# Editing a minibinder against UPF0225 protein FPB0191_00948

Target, the gammaproteobacterial UPF0225 protein FPB0191_00948: MKKNIDLCPCCSQQKYTECCQPYHLWQKNAPTAEKLMRSRYSAYALRNVEYLIKTWHPKTLPRKLAEEISEAKWIDLTIHKSWDSQEQNEAFVEFTARFRNTSGKAQKMHEISRFIKQGDHWFYVDGIIE

Starting binder, 87 residues: LLFLEFSSSDSLAEMIRRIADFVDSPEFSALSDAESIAAALEALDERARAAGYGPGFVFRRAYRRIRRRRPSLSRAVVEAYFRRRRQ

Predicted structure:
């Protein structure tokens, strides 16, 4: 094993057990859109489909997410900024993620993602991907 | 408002350069608020989509320049653009 398996996949430089694992185990809710974004990235990297489904807004959840989830190997995540919208309970996160697809070629994805808070829970809604 | 044509004969690099030039144009620079900017970008993205480009093709490339050149408007432009897409 060449990777440090204790570090969180979300690239926070914290241990997984101190970063995203409590969210994945439903021990607490992500308190901000940024934290939700990190926890969802970790879920993609760990192929935690249940977490992705449960944190996706119901109106925009893809019908076949489990069947359509990428086999990509996620390399890293860089969050450029996050901010609260003028609209209440809405926030945005701008990030770049790197990954390798099944061909092995490294690729980048840059996204501005929209999140909505309902009750004590943040949900991913949609985004603009380059 | 402003006119930017999309052609399948242009290379991707040429189209990206034309988008950058358009964002720097006097006509686009005269748009003074986030709603007007978002409306223009949405309209251009609809034309780009009709020409075979992916969603947000124009917005993405314009936003980088807007963030750098008019940073006080950049967040509001994102918010307005997403709001318009929900309609």
């Amino acid at each position: 094993m060449k990777k440090n398996i204790d570090l969180c996949p979300c690239c926070s430089q914290q241990k997984y057990t101190e970063c995203c694992q409590p969210y994945h185990l439903w021990q607490k809710n992500a308190p901000t859109a940024e934290k939700l974004m990190r926890s969802r990235y970790s879920a993609y990297a760990l192929r935690n489909v249940e977490y992705l489904i449960k944190t996706w807004h119901p109106k925009t959840l893809p019908r076949k997410l489990a069947e359509e989830i990428s086999e990509a190997k996620w390399i890293d995540l860089t969050i450029h900024k996050s901010w609260d919208s003028q609209e209440q309970n809405e926030a945005f996160v701008e990030f770049t993620a790197r990954f390798r697809n099944t061909s092995g070629k490294a690729q980048k994805m840059h996204e501005i993602s929209r999140f909505i808070k309902q009750g004590d829970h943040w949900f991913y809604v949609d985004g603009i991907i380059e | 408002l402003l006119f930017l044509e999309f052609s399948s004969s242009d290379s991707l690099a040429e189209m990206i350069r034309r988008i950058a030039d358009f964002v720097d144009s006097p006509e686009f620079s005269a748009l003074s608020d986030a709603e007007s900017i978002a409306a223009a970008l949405e309209a251009l993205d609809e034309r780009a989509r009709a020409a075979g480009y992916g969603p947000g093709f124009v917005f993405r490339r314009a936003y980088r320049r807007i963030r750098r050149r008019r940073p006080s408007l950049s967040r509001a432009v994102v918010e307005a653009y997403f709001r318009r897409r929900r309609q």

The binder's fourth and fifth helices lay across the target's strands. There the target presented hydrophobic Trp83, Phe92, Ile112 and Ile128 among charged Lys81, Glu90, Glu94 and Arg114, with Ser85, Gln86, Glu87 and Glu130 in adjoining loops. All structures and binding effects below were computed, and confirming them would take experiments.

## Candidate 1

Phenylalanine in place of Val78 and aspartate in place of Arg86 weakened predicted binding. Val78 had nestled against target Trp83, Phe92 and Ile112, while Arg86 formed salt bridges with target Glu87 and Glu90. The variant could not be placed reliably, so crowding and charge repulsion were only plausible explanations.

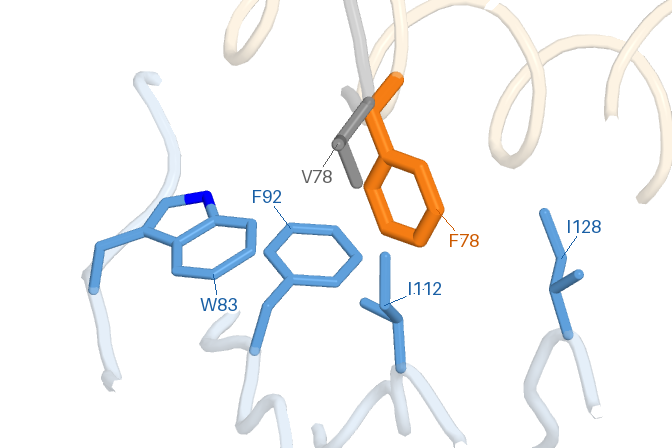
Phenylalanine (orange) in place of Val78 (gray), with target Trp83, Phe92, Ile112 and Ile128 in blue. Throughout, dashed lines are the polar contacts of just the one model drawn; a bond that most other predictions lack is treated as absent in the text.

## Candidate 2

Tyrosine in place of Val78 scored far below the starting design. No dependable complex emerged, but this single edit suggested that valine's hydrophobic niche could not accommodate a large ring with a polar tip.

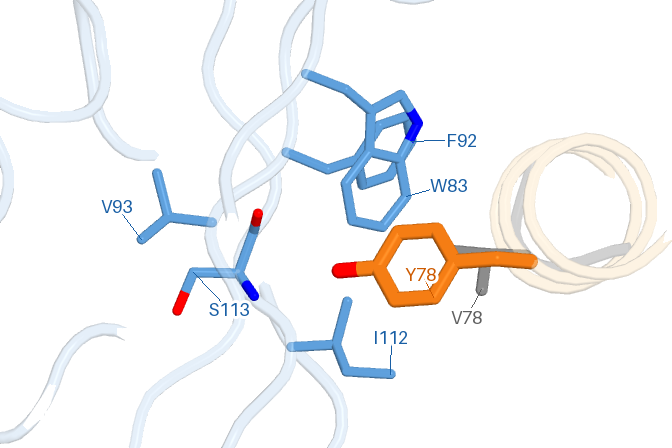
Tyrosine in place of Val78, overlaid on the earlier pose near target Trp83, Phe92 and Ile112.

## Candidate 3

Histidine in place of Arg67 with leucine in place of Glu79 was strongly disfavored by the calculation. Arg67 had paired with target Glu94, and Glu79 had hydrogen-bonded to target Trp83, Ser85 and the Gln86 backbone. Leucine's side chain cannot make those bonds, though the binding mode was uncertain and either edit could have been responsible.

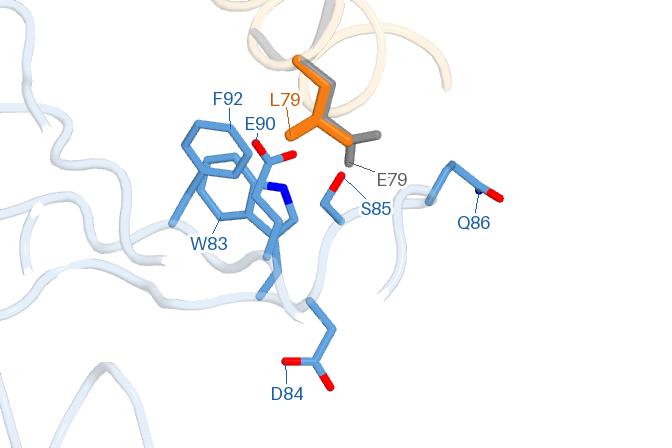
Leucine in place of Glu79, overlaid on the earlier pose near target Trp83, Ser85 and Gln86.

## Candidate 4

With asparagine in place of Arg75, predicted binding was far stronger. Arginine had held a positive charge near target Lys81. The neutral amide hydrogen-bonded to that lysine and still rested against target Trp83, and binder Arg67 no longer sat close to the lysine. Trading repulsion for a hydrogen bond probably explained the gain. This became the working design.

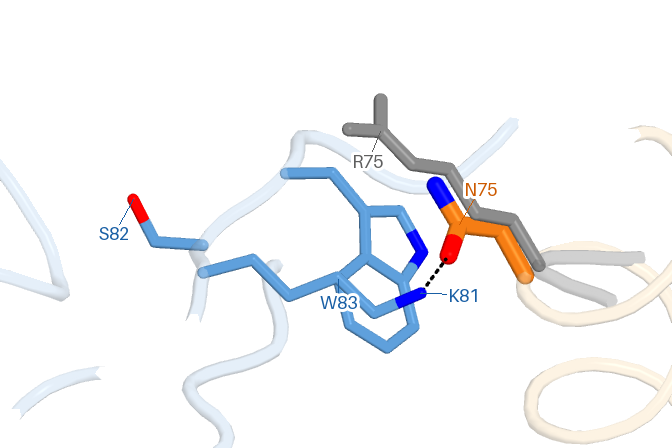
Asparagine in place of Arg75, beside target Lys81 and Trp83.

## Candidate 5

Aspartate in place of Glu79 scored far below the working design. The shorter acid hydrogen-bonded to target Ser85 and the Gln86 backbone, but lost the bond to target Trp83 and approached the negative charge of target Glu90. Charge alone apparently could not substitute for glutamate's reach.

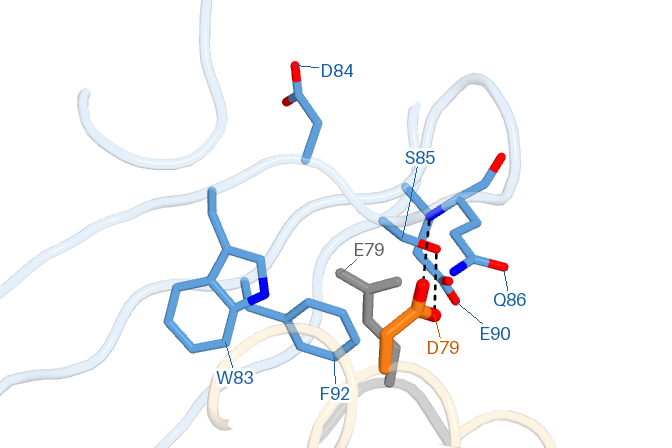
Aspartate in place of Glu79, among target Trp83, Ser85, Gln86 and Glu90.

## Candidate 6

Glutamate in place of Arg64, serine in place of Asn75, histidine in place of Arg83 and asparagine in place of Arg86 were together computed to be very unfavorable. Salt bridges from Arg64 to target Glu130 and from Arg86 to target Glu87 and Glu90 disappeared, and the new glutamate neared target Glu94. Serine preserved asparagine's contacts and histidine hydrogen-bonded to target Glu90, seemingly too little to offset the lost charge pairs.

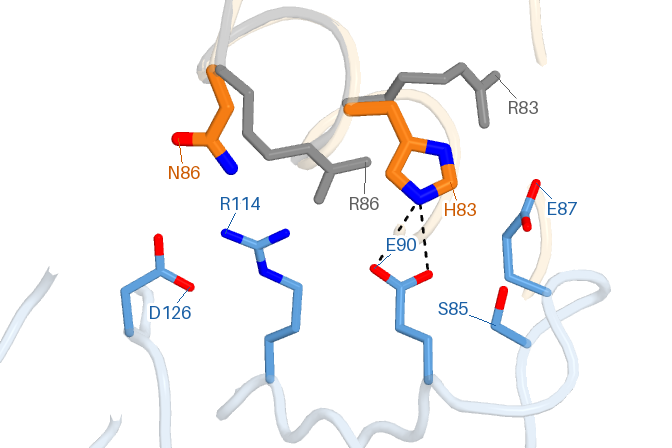
Asparagine in place of Arg86 and histidine in place of Arg83, near target Glu87, Glu90 and Arg114.

## Candidate 7

Predicted binding was weaker with glutamate in place of Arg64 and glutamine in place of Asn75. Binder position 64 now faced its former partner, target Glu130, with a like charge. Glutamine still touched target Trp83, but neither it nor binder Ser74 hydrogen-bonded to target Lys81. Both edits may have contributed.

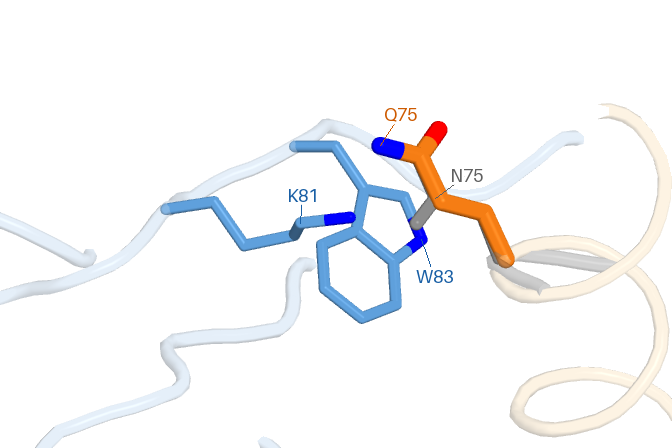
Glutamine in place of Asn75, beside target Lys81 and Trp83.

## Candidate 8

The calculation heavily disfavored aspartate in place of Glu79 combined with leucine in place of Phe82. The phenylalanine had spanned target Phe92, Arg114, Asp126, Gly127 and Ile128, which leucine might cover less well. However, the variant had no trustworthy placement, and aspartate alone had already scored poorly, leaving leucine's effect unknown.

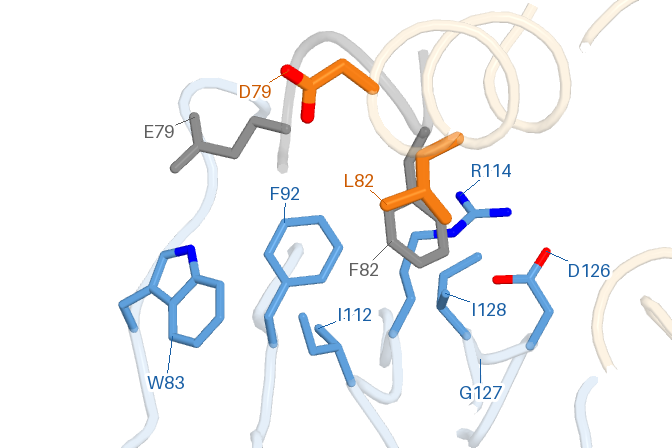
Leucine in place of Phe82 and aspartate in place of Glu79, near target Trp83, Phe92 and Ile128.

## Candidate 9

Asparagine in place of Tyr63 and leucine in place of Asn75 made predicted binding much weaker. Tyr63 had hydrogen-bonded to target Glu94 and leaned on target Ile112. The new geometry was unresolved, but asparagine probably lacked that reach, and leucine could not reproduce Asn75's bond to target Lys81.

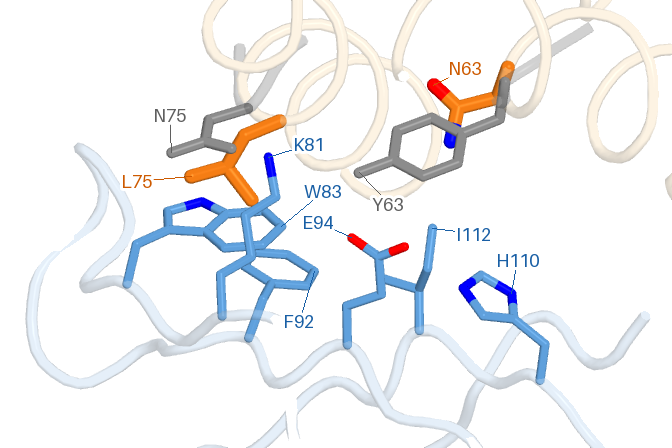
Asparagine in place of Tyr63 and leucine in place of Asn75, overlaid on the earlier pose near target Lys81, Glu94 and Ile112.

## Candidate 10

Valine in place of Ile19 with glutamate in place of Arg67 scored above the working design. The charge reversal switched position 67's salt bridge from target Glu94 to target Lys81, and binder Phe59 gained contact with target Ile112. Pairing with the lysine seemed the likelier cause, since residue 19 had no consistent target contact, but the edits were not separated. Both were carried forward.

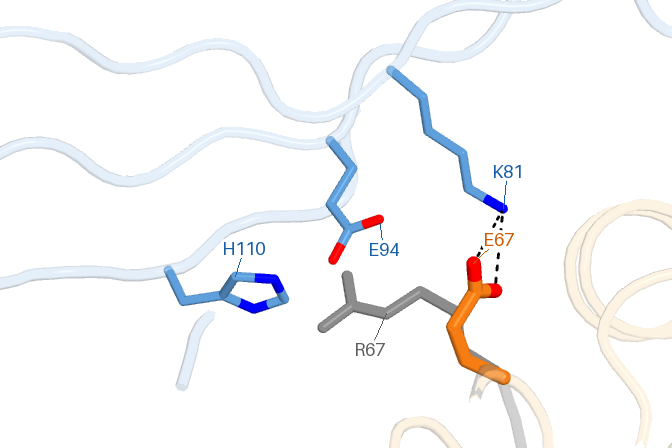
Glutamate in place of Arg67, with target Lys81, Glu94 and His110.

## Candidate 11

Arginine in place of Ser29, glycine in place of Arg60, leucine in place of Ala76 and leucine in place of Arg84 strengthened predicted binding. Leu76 made a new contact with target Gln86, whereas Gly60 gave up most of arginine's contact with target Ile128 and Glu130. Binder positions 29 and 84 had no lasting target contact. The added packing may have helped, though no edit could be credited individually. All four entered the working design.

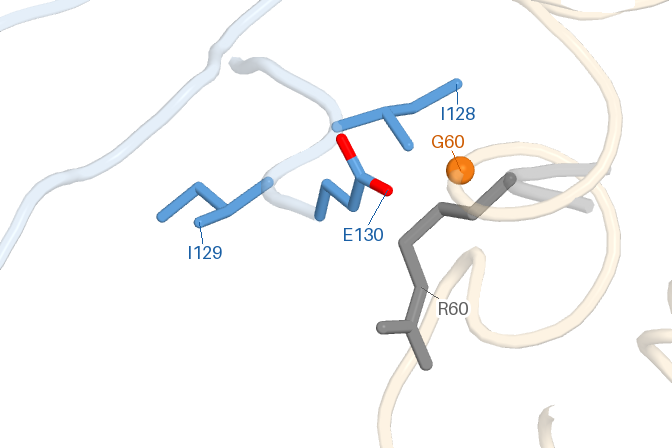
Glycine in place of Arg60, near target Ile128, Ile129 and Glu130.

## Candidate 12

Arginine in place of both Ala43 and Gly60 was computed to be unfavorable. Arg60 regained contact with target Ile128, while Arg43 found no steady partner. Among other shifts, binder Phe59 left that isoleucine and binder Glu67 lost its bridge to target Lys81. Those losses may have mattered, but which edit caused them was unclear.

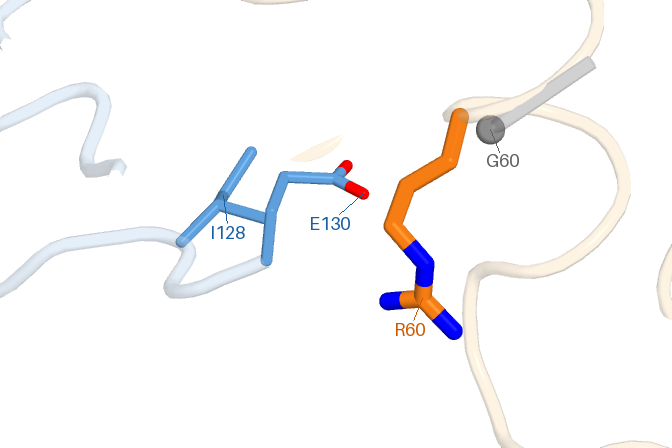
Arginine in place of Gly60 near target Ile128 and Glu130, with the old binder overlaid on the new pose.

## Candidate 13

Tyrosine in place of Arg61, arginine in place of Leu76, isoleucine in place of Glu79 and lysine in place of Arg86 scored far below the working design. Tyrosine settled against target Glu130, but Arg76 lost touch with target Gln86, and isoleucine made none of glutamate's hydrogen bonds. Lysine, despite its charge, did not retain the bridges to target Glu87 and Glu90. A new bridge from binder Arg83 to target Glu90 apparently could not compensate.

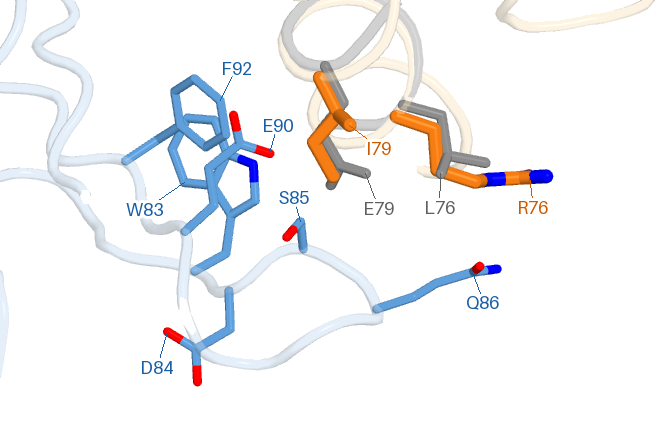
Isoleucine in place of Glu79 and arginine in place of Leu76, near target Trp83, Ser85 and Gln86.

## Candidate 14

Leucine in place of Val78 greatly weakened predicted binding. As with the aromatic replacements, no reliable arrangement was found. Because leucine is also hydrophobic, the likely problem was size or shape against target Trp83, Phe92 and Ile112.

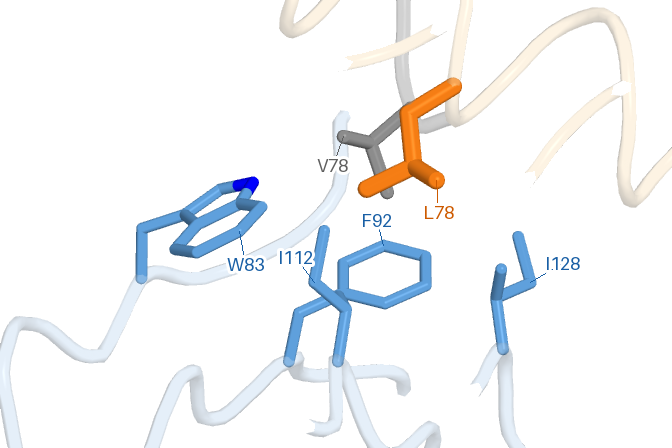
Leucine in place of Val78, with target Trp83, Phe92 and Ile112.

## Candidate 15

Tyrosine in place of Phe59, aspartate in place of Glu67, tyrosine in place of Ser74 and threonine in place of Glu79 were strongly disfavored by the calculation. Phe59 had touched target Ile128, Glu67 and Ser74 had engaged target Lys81, and Glu79 had bonded to target Trp83 and the adjacent loop. Shortened polar groups and added bulk could have disrupted these contacts, but the modelled complex was too uncertain to tell.

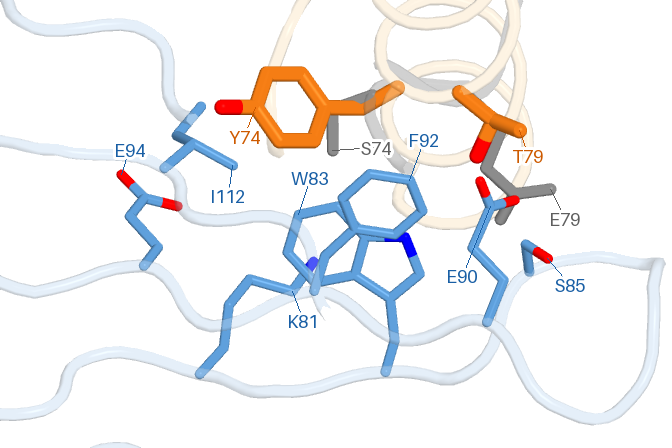
Threonine in place of Glu79 and tyrosine in place of Ser74, near target Lys81, Trp83 and Ser85.

## Candidate 16

Glutamate in place of Asp21 and arginine in place of Ala43 left predicted binding essentially unchanged. Neither position engaged the target consistently before or after, which fitted the result. The edits were not kept.

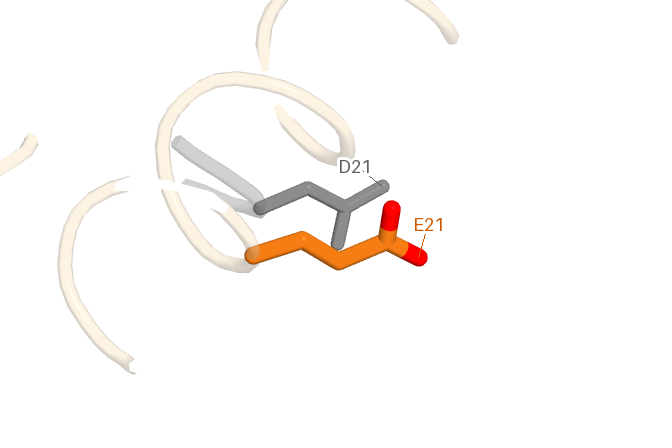
Glutamate in place of Asp21, with no target residue near enough to draw.

## Candidate 17

Alanine in place of Gly56 with arginine in place of Gly60 scored about level with the working design. Both new side chains met target Ile128, and Arg60 also reached target Glu130, but binder Arg64 lost its salt bridge to that glutamate. Gains and losses may have cancelled, and neither edit was retained.

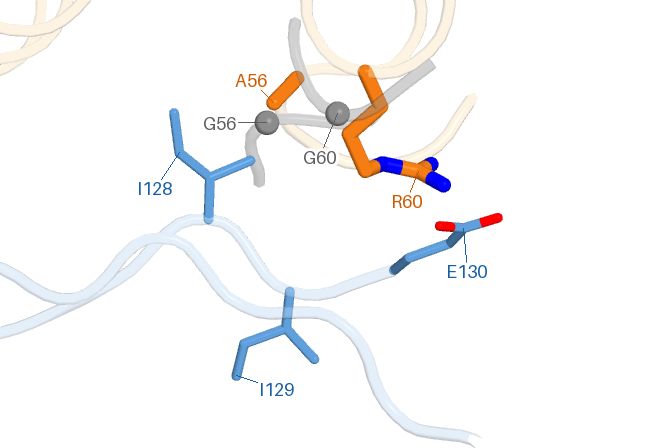
Arginine in place of Gly60 and alanine in place of Gly56, near target Ile128 and Glu130.

## The final design and what the predictions favored

Candidate 11 was the best overall and scored far above the start. It carried the new residues Val19, Arg29, Gly60, Glu67, Asn75, Leu76 and Leu84.

Final binder: LLFLEFSSSDSLAEMIRRVADFVDSPEFRALSDAESIAAALEALDERARAAGYGPGFVFGRAYRRIERRRPSLSNLVVEAYFRLRRQ

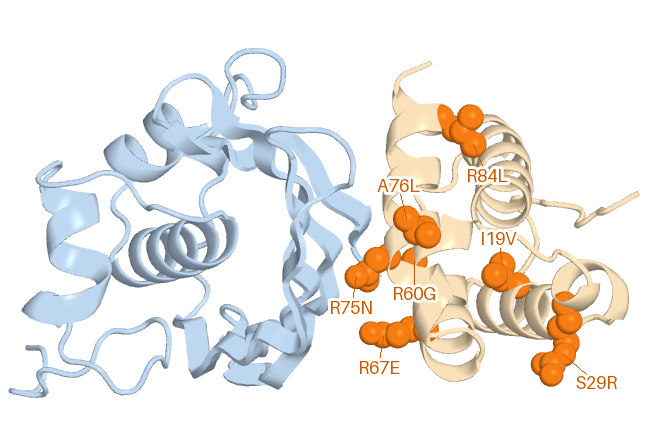
The final complex, with the target pale blue, the binder pale orange and side chains changed from the start as orange spheres.

Single edits gave the clearest guidance. The predictions favored compact valine at binder position 78 against target Trp83, Phe92 and Ile112, glutamate's reach at 79 for hydrogen bonding, and neutral asparagine at 75 beside target Lys81. Binder Tyr63, Glu67 and Ser74 offered that lysine further polar partners.

Less directly, the predictions supported keeping binder Arg64 opposite target Glu130 and binder Arg86 opposite target Glu87 and Glu90. The binder's aromatic Phe59, Tyr81 and Phe82 covered target Ile128, and its Leu76 met target Gln86, though none was tested alone. The changes to avoid, according to the calculations, were extra bulk at binder position 78, a shorter or nonpolar residue at 79, positive charge near target Lys81 and, more tentatively, acids at binder positions 64 and 86.